# Side-chain choices in a minibinder against a hydroxylase domain

The starting design is a helical minibinder of 63 residues that rests mainly through its third and fourth helices on its target, an aspartyl/asparaginyl/proline hydroxylase domain-containing protein from Eumetazoa. All structures and binding outcomes here are predictions, with no measurements behind them.

Target sequence: MGVRTLEQNWKTIRDEALAVLDAKSGLFLPEDENLREIGDWGQFTLWQQGRKVGSSCQSVPKTCALLERFKETTTCKRGQIKFSVMQPGTHVWPHTGPTNCRLRMHLGLVIPRKGCRIRCTNKTREWEEGKVLIFDDSFEHEVWQDADSYRLIFIVDVWHPELSQSQRHSLSPI

Starting design: MTYEELEALAQRFVKKNGSKGDLTKIVKAMTRSEKKDLQGIFLDLFSEFKNADEYFKIVNDLL

A model of the two together, with the target as the first chain:
Amino acid sequence: MGVRTLEQNWKTIRDEALAVLDAKSGLFLPEDENLREIGDWGQFTLWQQGRKVGSSCQSVPKTCALLERFKETTTCKRGQIKFSVMQPGTHVWPHTGPTNCRLRMHLGLVIPRKGCRIRCTNKTREWEEGKVLIFDDSFEHEVWQDADSYRLIFIVDVWHPELSQSQRHSLSPI
Amino acid sequence: MTYEELEALAQRFVKKNGSKGDLTKIVKAMTRSEKKDLQGIFLDLFSEFKNADEYFKIVNDLL
């Protein structure tokens, strides 16, 4: 699934993402306003619906090269691979994701010491730099950014491990 | 336990169809950092060992 590879290469992934973010290139686009009560939340998508998005990988070529061999994520028709930046004062309403056919991995890239947390059902966790946080986003979850600086994570969706190859092939994209 | 020791533990459980009760006892004694590593290790093992899903769920519930 790529968990160890992500954790072993997190600094390379972070450095590529920061180069895009620091260039103010406009590649980080706003997230869905309906999920956000307040704050500033952006994304830079590499894969969507099992396909590479435009020329995104030209901006983060080492990151994309690391992912190519992990078919559980690069072929996930019901998931994304994207960077996610969240500014201080952001709250994301309790919500569910669009499918139960995936697991969501969050690799911490730039994590303030405190104030950034995610609740999934009745468990609240914090991201850590260089560590993968795994959850099923079909369950209700909620996010707070109460820190003094931005939070940057790498989101990698994978086909839910319980799905057969036949099931993965027959499911429609979303 | 080191990451490598956790990986060896996880490998033994998936290869031997280890008891869920035994894993539960072991995980309850682990640090939060060890549980996080072990959860990721079982997810990585699922591509080769389908029984890793049951162990992943145990760790997830105790995390």

On binder helix 3, Leu43 lies against target Met1, Val3 and Ile134, while Asp44 hydrogen-bonds to the backbone of target Gly2, Val3 and Arg4. Binder Lys36 and Asp37 form salt bridges with target Glu128 and Lys131, respectively. Helix 4 meets target Leu103, Lys123, Ile134 and Glu162, and helix 1 reaches target Arg4. Each mutant is compared with its parent, the best design so far.

## Asp37 to Pro

Changing binder Asp37 to Pro sharply lowers predicted affinity. The aspartate pairs with target Lys131, though it also lies near the like-charged Glu7. The mutant has no reliable pose; proline removes the charge and probably distorts helix 3.

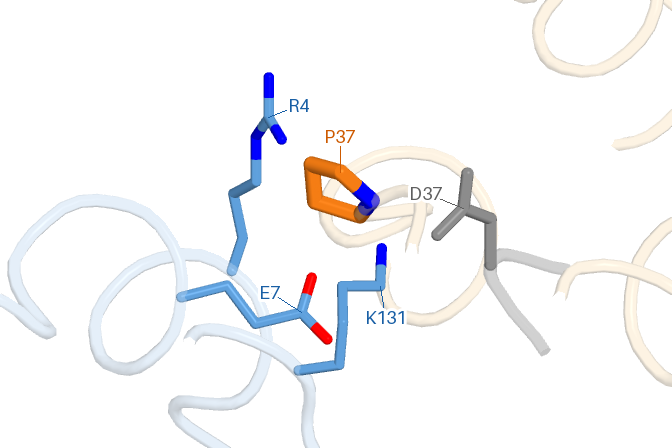
Asp37 to Pro, overlaid on the parent's pose, with the old side chain gray, the new one orange, and target Arg4, Glu7 and Lys131 blue. Throughout, dashed lines are the polar contacts of just the one model drawn; a bond that most other predictions lack is treated as absent in the text.

## Asn60 to Trp

With Asn60 changed to Trp, the binder is predicted to bind far more weakly. In the parent, this helix 4 residue hydrogen-bonds through its backbone to target Lys123. The mutant cannot be placed with confidence, perhaps because the indole is too bulky.

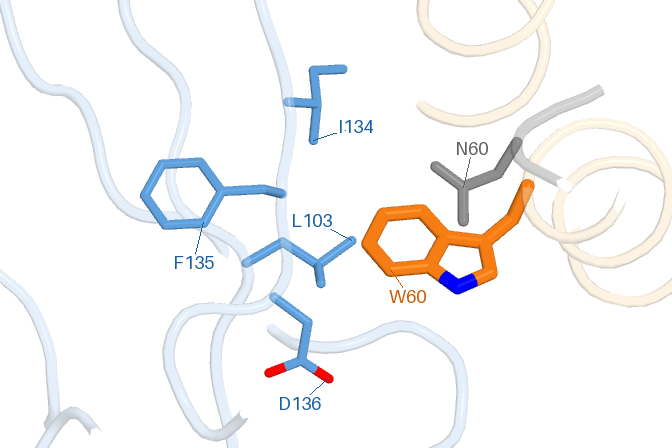
Asn60 to Trp beside target Leu103, Ile134, Phe135 and Asp136.

## Tyr3 to Glu and Lys57 to Tyr

The binder mutations Tyr3 to Glu and Lys57 to Tyr together give a large predicted loss. They remove a ring resting on target Arg4 and a charge paired with target Glu162. No dependable pose results, and either mutation could be responsible.

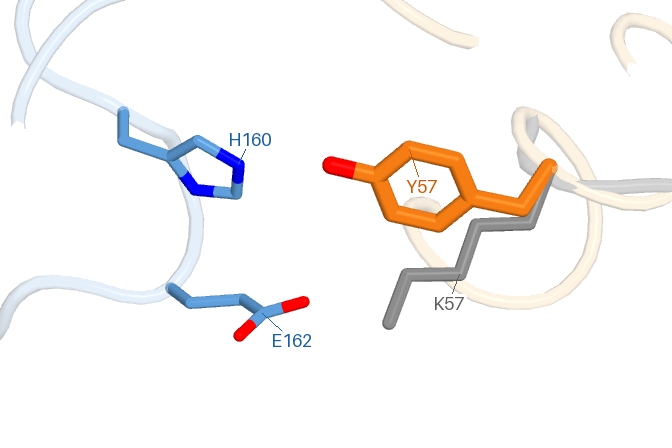
Lys57 to Tyr, overlaid on the parent's pose, near target His160 and Glu162.

## Tyr3 to Gln

On its own, binder Tyr3 to Gln is predicted to weaken binding greatly. Tyrosine offers target Arg4 a flat aromatic face that glutamine lacks. That contact may help seat helix 1, although the mutant's placement is too uncertain to confirm it.

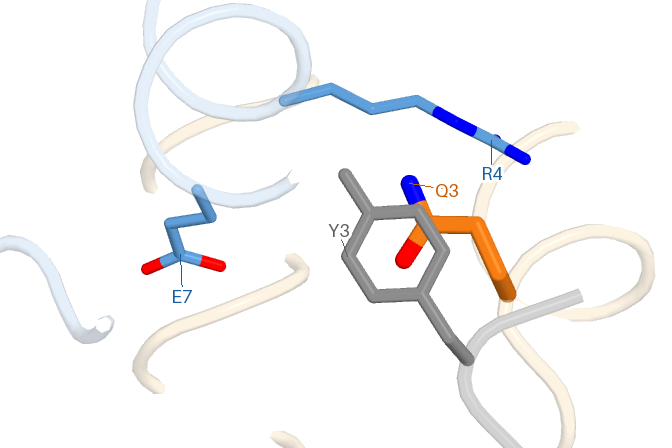
Tyr3 to Gln with target Arg4 and Glu7.

## Tyr3 to Phe and Gln39 to Arg

Predicted affinity falls when binder Tyr3 to Phe is combined with Gln39 to Arg. The ring that meets target Arg4 loses its hydroxyl, and the position that meets target Ile134 gains a charge. The pose is uncertain, and the two effects cannot be separated.

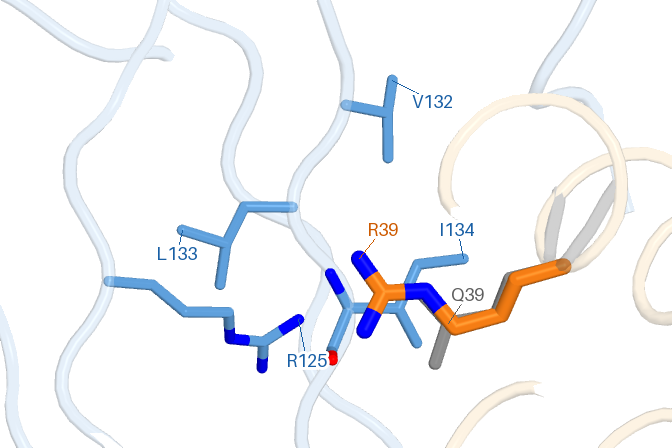
Gln39 to Arg, overlaid on the parent's pose, near target Arg125, Val132 and Ile134.

## Leu43 to Phe

Binder Leu43 to Phe brings a large predicted gain. The ring keeps leucine's contacts with target Met1, Val3 and Ile134 and extends to Leu103, Met105 and Val158 on the target's strands. Filling this hydrophobic pocket more completely appears to outweigh the packing lost at binder Gln39, Asp53 and Phe56. This mutant becomes the parent.

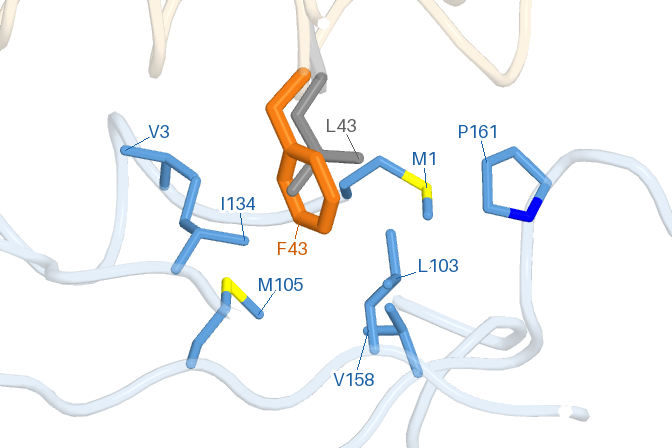
Leu43 to Phe among target Met1, Val3, Leu103, Met105, Ile134 and Val158.

## Gly40 to Ser

Mutating binder Gly40 to Ser lowers predicted affinity. Glycine only grazes target Val3, whereas serine rests against it. Helix 3 may approach so closely here that even a small side chain disturbs its seating.

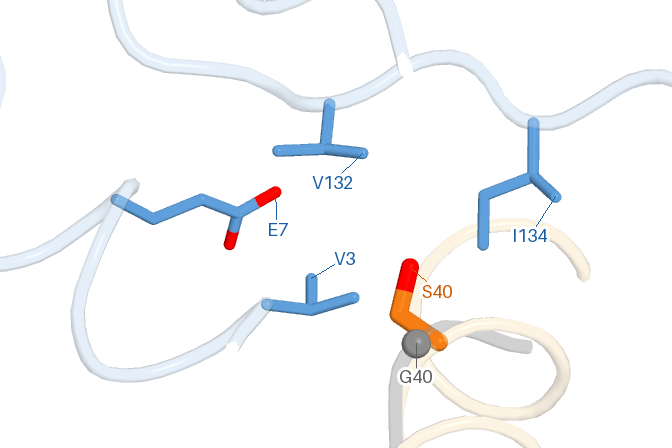
Gly40 to Ser facing target Val3, Glu7, Val132 and Ile134.

## Glu4 to Arg and Asp44 to Asn

A binder carrying Glu4 to Arg and Asp44 to Asn is predicted to bind much more weakly. In the parent, Glu4 only brushes target Arg4, while Asp44 bonds to the backbone of target residues 2 to 4. A neutral amide may hold that backbone less well, and the new arginine may repel the target's. Neither effect is isolated, and the mutant lacks a trustworthy pose.

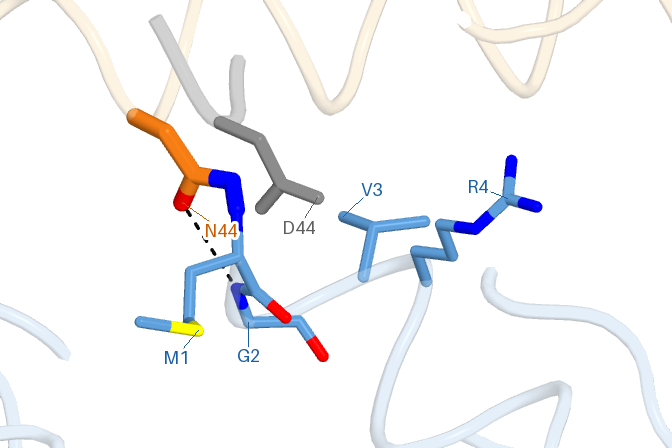
Asp44 to Asn beside target Met1, Gly2, Val3 and Arg4.

## Ser47 to Arg

Predicted affinity falls steeply with binder Ser47 to Arg. Serine, on helix 3, hardly reaches target Glu72; arginine forms a salt bridge with it and lies against target Met1 and Phe70. These apparently favorable contacts do not explain the result.

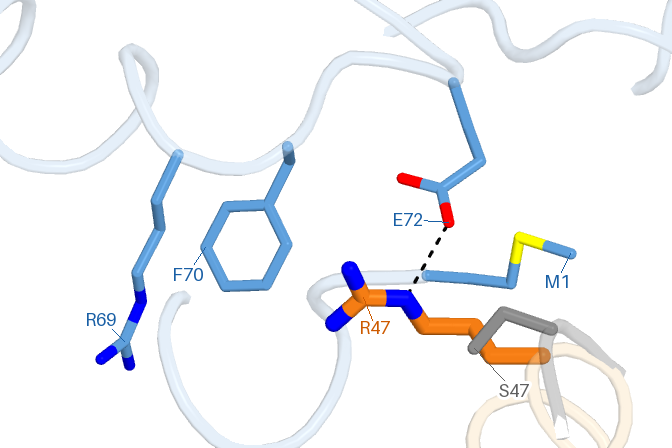
Ser47 to Arg with target Met1, Arg69, Phe70 and Glu72.

## Phe43 to His and Leu63 to Lys

Pairing binder Phe43 to His with Leu63 to Lys causes a large predicted loss. Phe43 fills the hydrophobic pocket, while the terminal Leu63 only skims target Lys123 and Arg125. A polar ring in the pocket seems the likelier cause, but the mutations come together and yield no reliable pose.

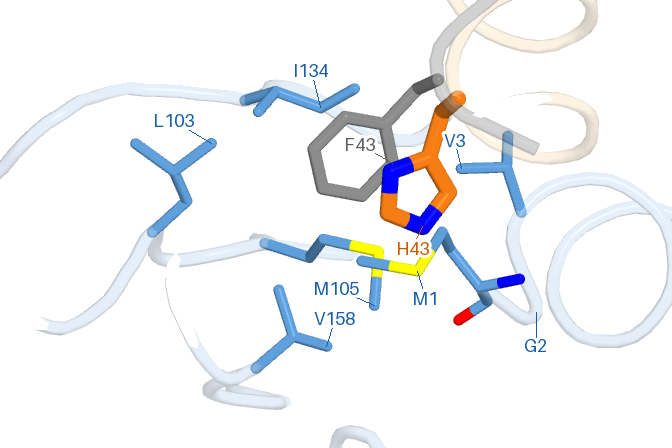
Phe43 to His, overlaid on the parent's pose, among target Val3, Leu103, Met105, Ile134 and Val158.

## Asn60 to Phe

Binder Asn60 to Phe is predicted to weaken binding. The ring meets target Ile134 and Phe135, but the backbone hydrogen bond to target Lys123 disappears, and target Leu103 now touches binder Phe56 instead of Phe43. As with tryptophan, bulk here may unsettle the surrounding interface.

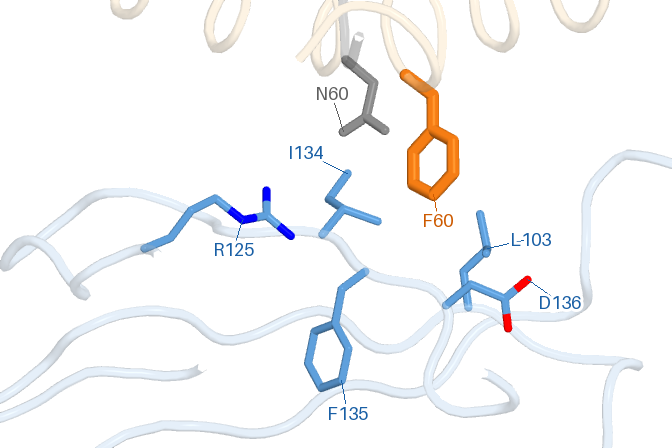
Asn60 to Phe near target Leu103, Arg125, Ile134 and Phe135.

## Asp53 to Tyr

Changing binder Asp53 to Tyr raises predicted affinity. The aspartate, on helix 4, sits near the like charge of target Glu162. Tyrosine lies along the target loop of His160, Pro161 and Glu162 and hydrogen-bonds to His160. Better packing and less repulsion plausibly both help, although binder Glu54 now approaches that same glutamate. Tyr53 joins Phe43 in the parent.

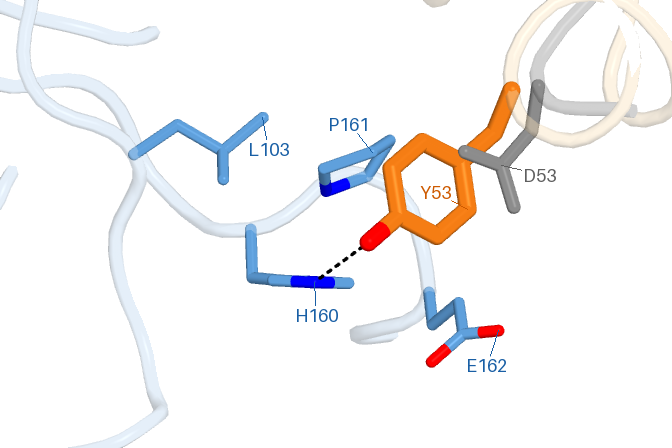
Asp53 to Tyr with target Leu103, His160, Pro161 and Glu162.

## Gly40 to Tyr

A large predicted loss follows from binder Gly40 to Tyr. Where glycine scarcely meets target Val3, tyrosine presses against it and hydrogen-bonds to target Glu7 and the Val132 backbone. However, binder Asp37 loses its salt bridge to target Lys131, and binder Asp44 its packing against Val3, suggesting that the ring displaces its neighbors.

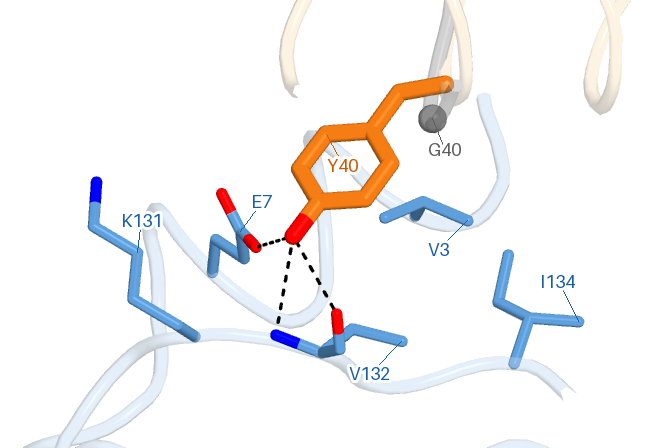
Gly40 to Tyr among target Val3, Glu7, Lys131 and Val132.

## Tyr53 to Leu

With Tyr53 changed to Leu, the binder is predicted to bind more weakly. Leucine still touches target Glu162 but gives up His160 and Pro161. Since it too is uncharged, tyrosine's advantage over it probably lies in the ring's reach and the hydroxyl.

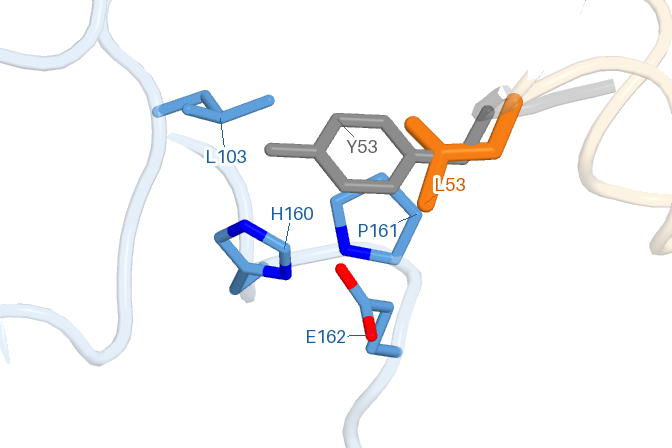
Tyr53 to Leu beside target His160, Pro161 and Glu162.

## Gln39 to Phe

Binder Gln39 to Phe greatly reduces predicted affinity. Glutamine makes only glancing contact with target Arg125 and Ile134 in this parent. Phenylalanine settles against Ile134, and binder Asn60 gains a hydrogen bond to Arg125, so the contacts leave the loss unexplained.

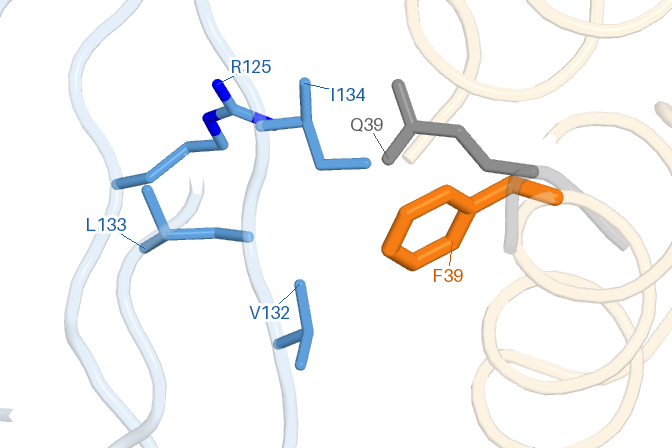
Gln39 to Phe near target Arg125, Val132, Leu133 and Ile134.

## Asp61 to Glu and Leu63 to Gln

Together, binder Asp61 to Glu and Leu63 to Gln are predicted to weaken binding severely. Both parent residues hydrogen-bond through their backbones to target Lys123. New side chains could in principle preserve those bonds, and with no dependable pose the cause remains unclear.

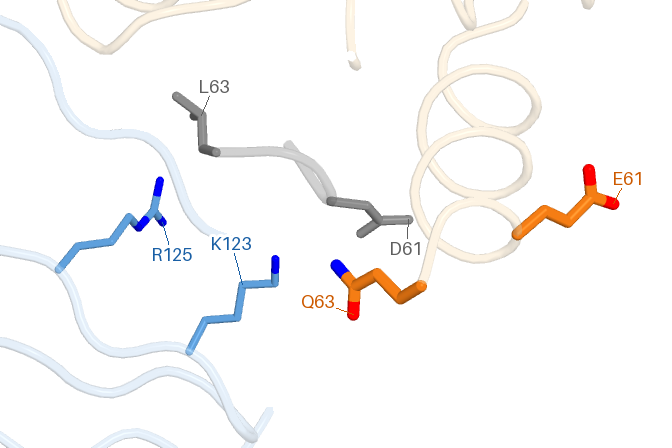
Asp61 to Glu and Leu63 to Gln, overlaid on the parent's pose, with target Lys123 and Arg125.

## Arg32 to Lys and Phe46 to Ile

A binder carrying Arg32 to Lys and Phe46 to Ile is predicted to bind more tightly. Both lie on helix 3, but position 32 makes no lasting target contact with either side chain. Position 46 keeps target Pro161 and trades Leu103 for Met1. Binder Tyr53 now reaches target Leu103, while binder Ser47 and Asn60 gain hydrogen bonds to target Glu72 and the Ile134 backbone, respectively. The smaller isoleucine may let its neighbors settle, though neither mutation is tested alone. Both pass into the parent.

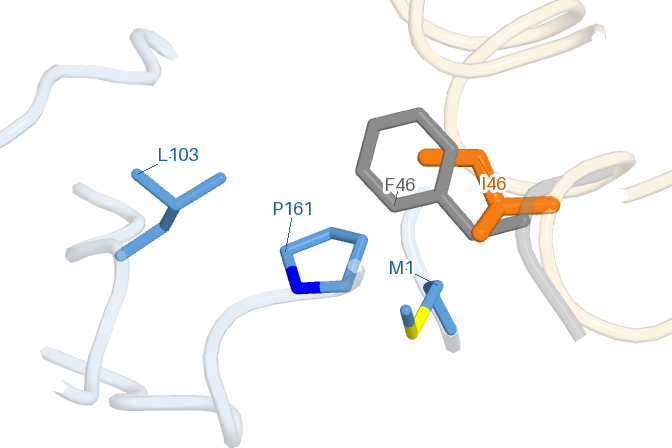
Phe46 to Ile with target Met1, Leu103 and Pro161.

## Gly40 to Met

Predicted affinity falls with binder Gly40 to Met. In place of glycine's faint contact, methionine spreads over target Val3, Val132, Leu133 and Ile134, but binder Asn60 loses its bond to the Ile134 backbone. Here again, a side chain seems to interfere with the close approach of helix 3.

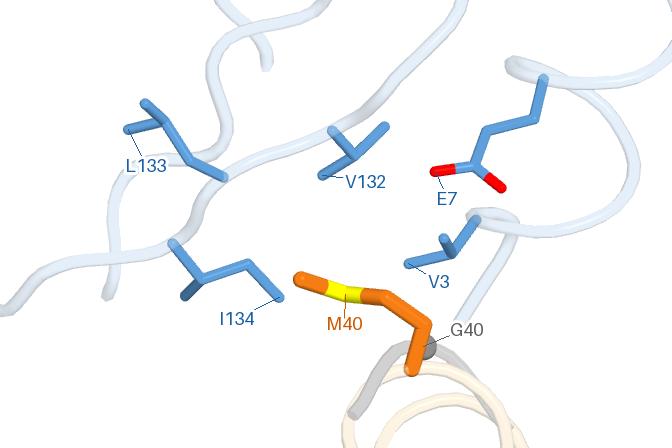
Gly40 to Met facing target Val3, Val132, Leu133 and Ile134.

## Lys57 to Arg

Binder Lys57 to Arg leaves predicted affinity essentially unchanged. Both side chains are positive and only brush target Glu162. Binder Tyr53 slips off target Leu103 without evident cost, and the parent keeps lysine.

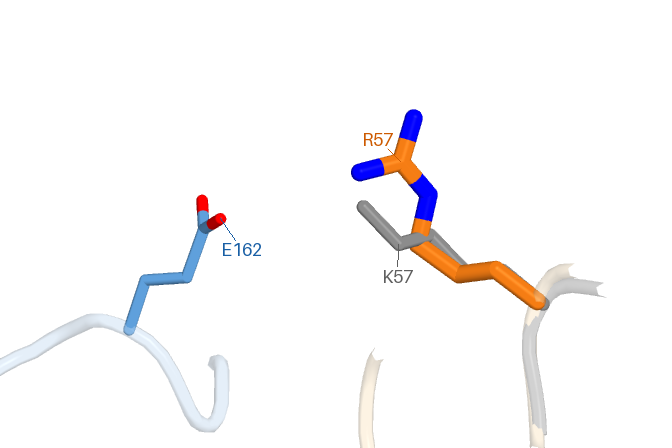
Lys57 to Arg beside target Glu162.

## The final design

The best design combines Arg32 to Lys, Leu43 to Phe, Phe46 to Ile and Asp53 to Tyr. Its interface is modelled with confidence, and it is predicted to bind far more tightly than the start.

Final sequence: MTYEELEALAQRFVKKNGSKGDLTKIVKAMTKSEKKDLQGIFFDLISEFKNAYEYFKIVNDLL

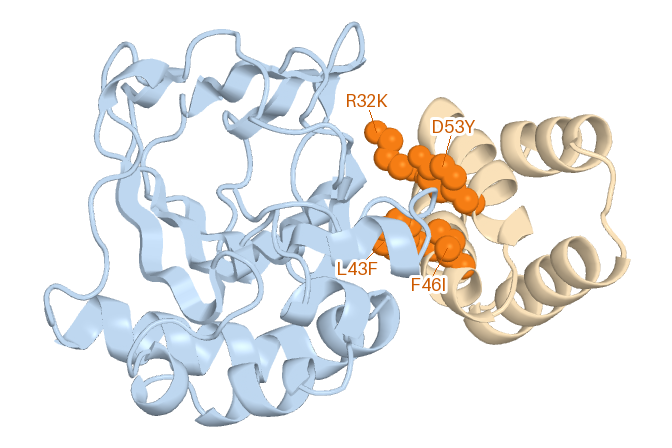
The final complex, with the target pale blue, the binder pale orange and the side chains that differ from the start as orange spheres.

## What this target wants from a binder

The predictions favor phenylalanine at binder position 43, filling the pocket lined by target Met1, Val3, Leu103, Met105, Ile134 and Val158. At binder position 53 they favor tyrosine, which both packs and hydrogen-bonds along the target's His160 to Glu162 loop. Isoleucine at binder position 46 is supported only in combination with Lys32.

Around this core, the favored binder keeps Tyr3 against target Arg4, Lys36 and Asp37 in salt bridges, and Asp44 on the target's N-terminal backbone, although Lys36 is never varied and Asp44 never alone. The backbones of binder Asn60 and Asp61 hold target Lys123.

The predictions favor glycine at binder position 40 over every side chain tried. They argue against proline at 37, phenylalanine at 39, arginine at 47 and large aromatics at 60. Several of these substitutions add contacts yet lower predicted affinity, so a new contact is best judged by how the whole interface accommodates it.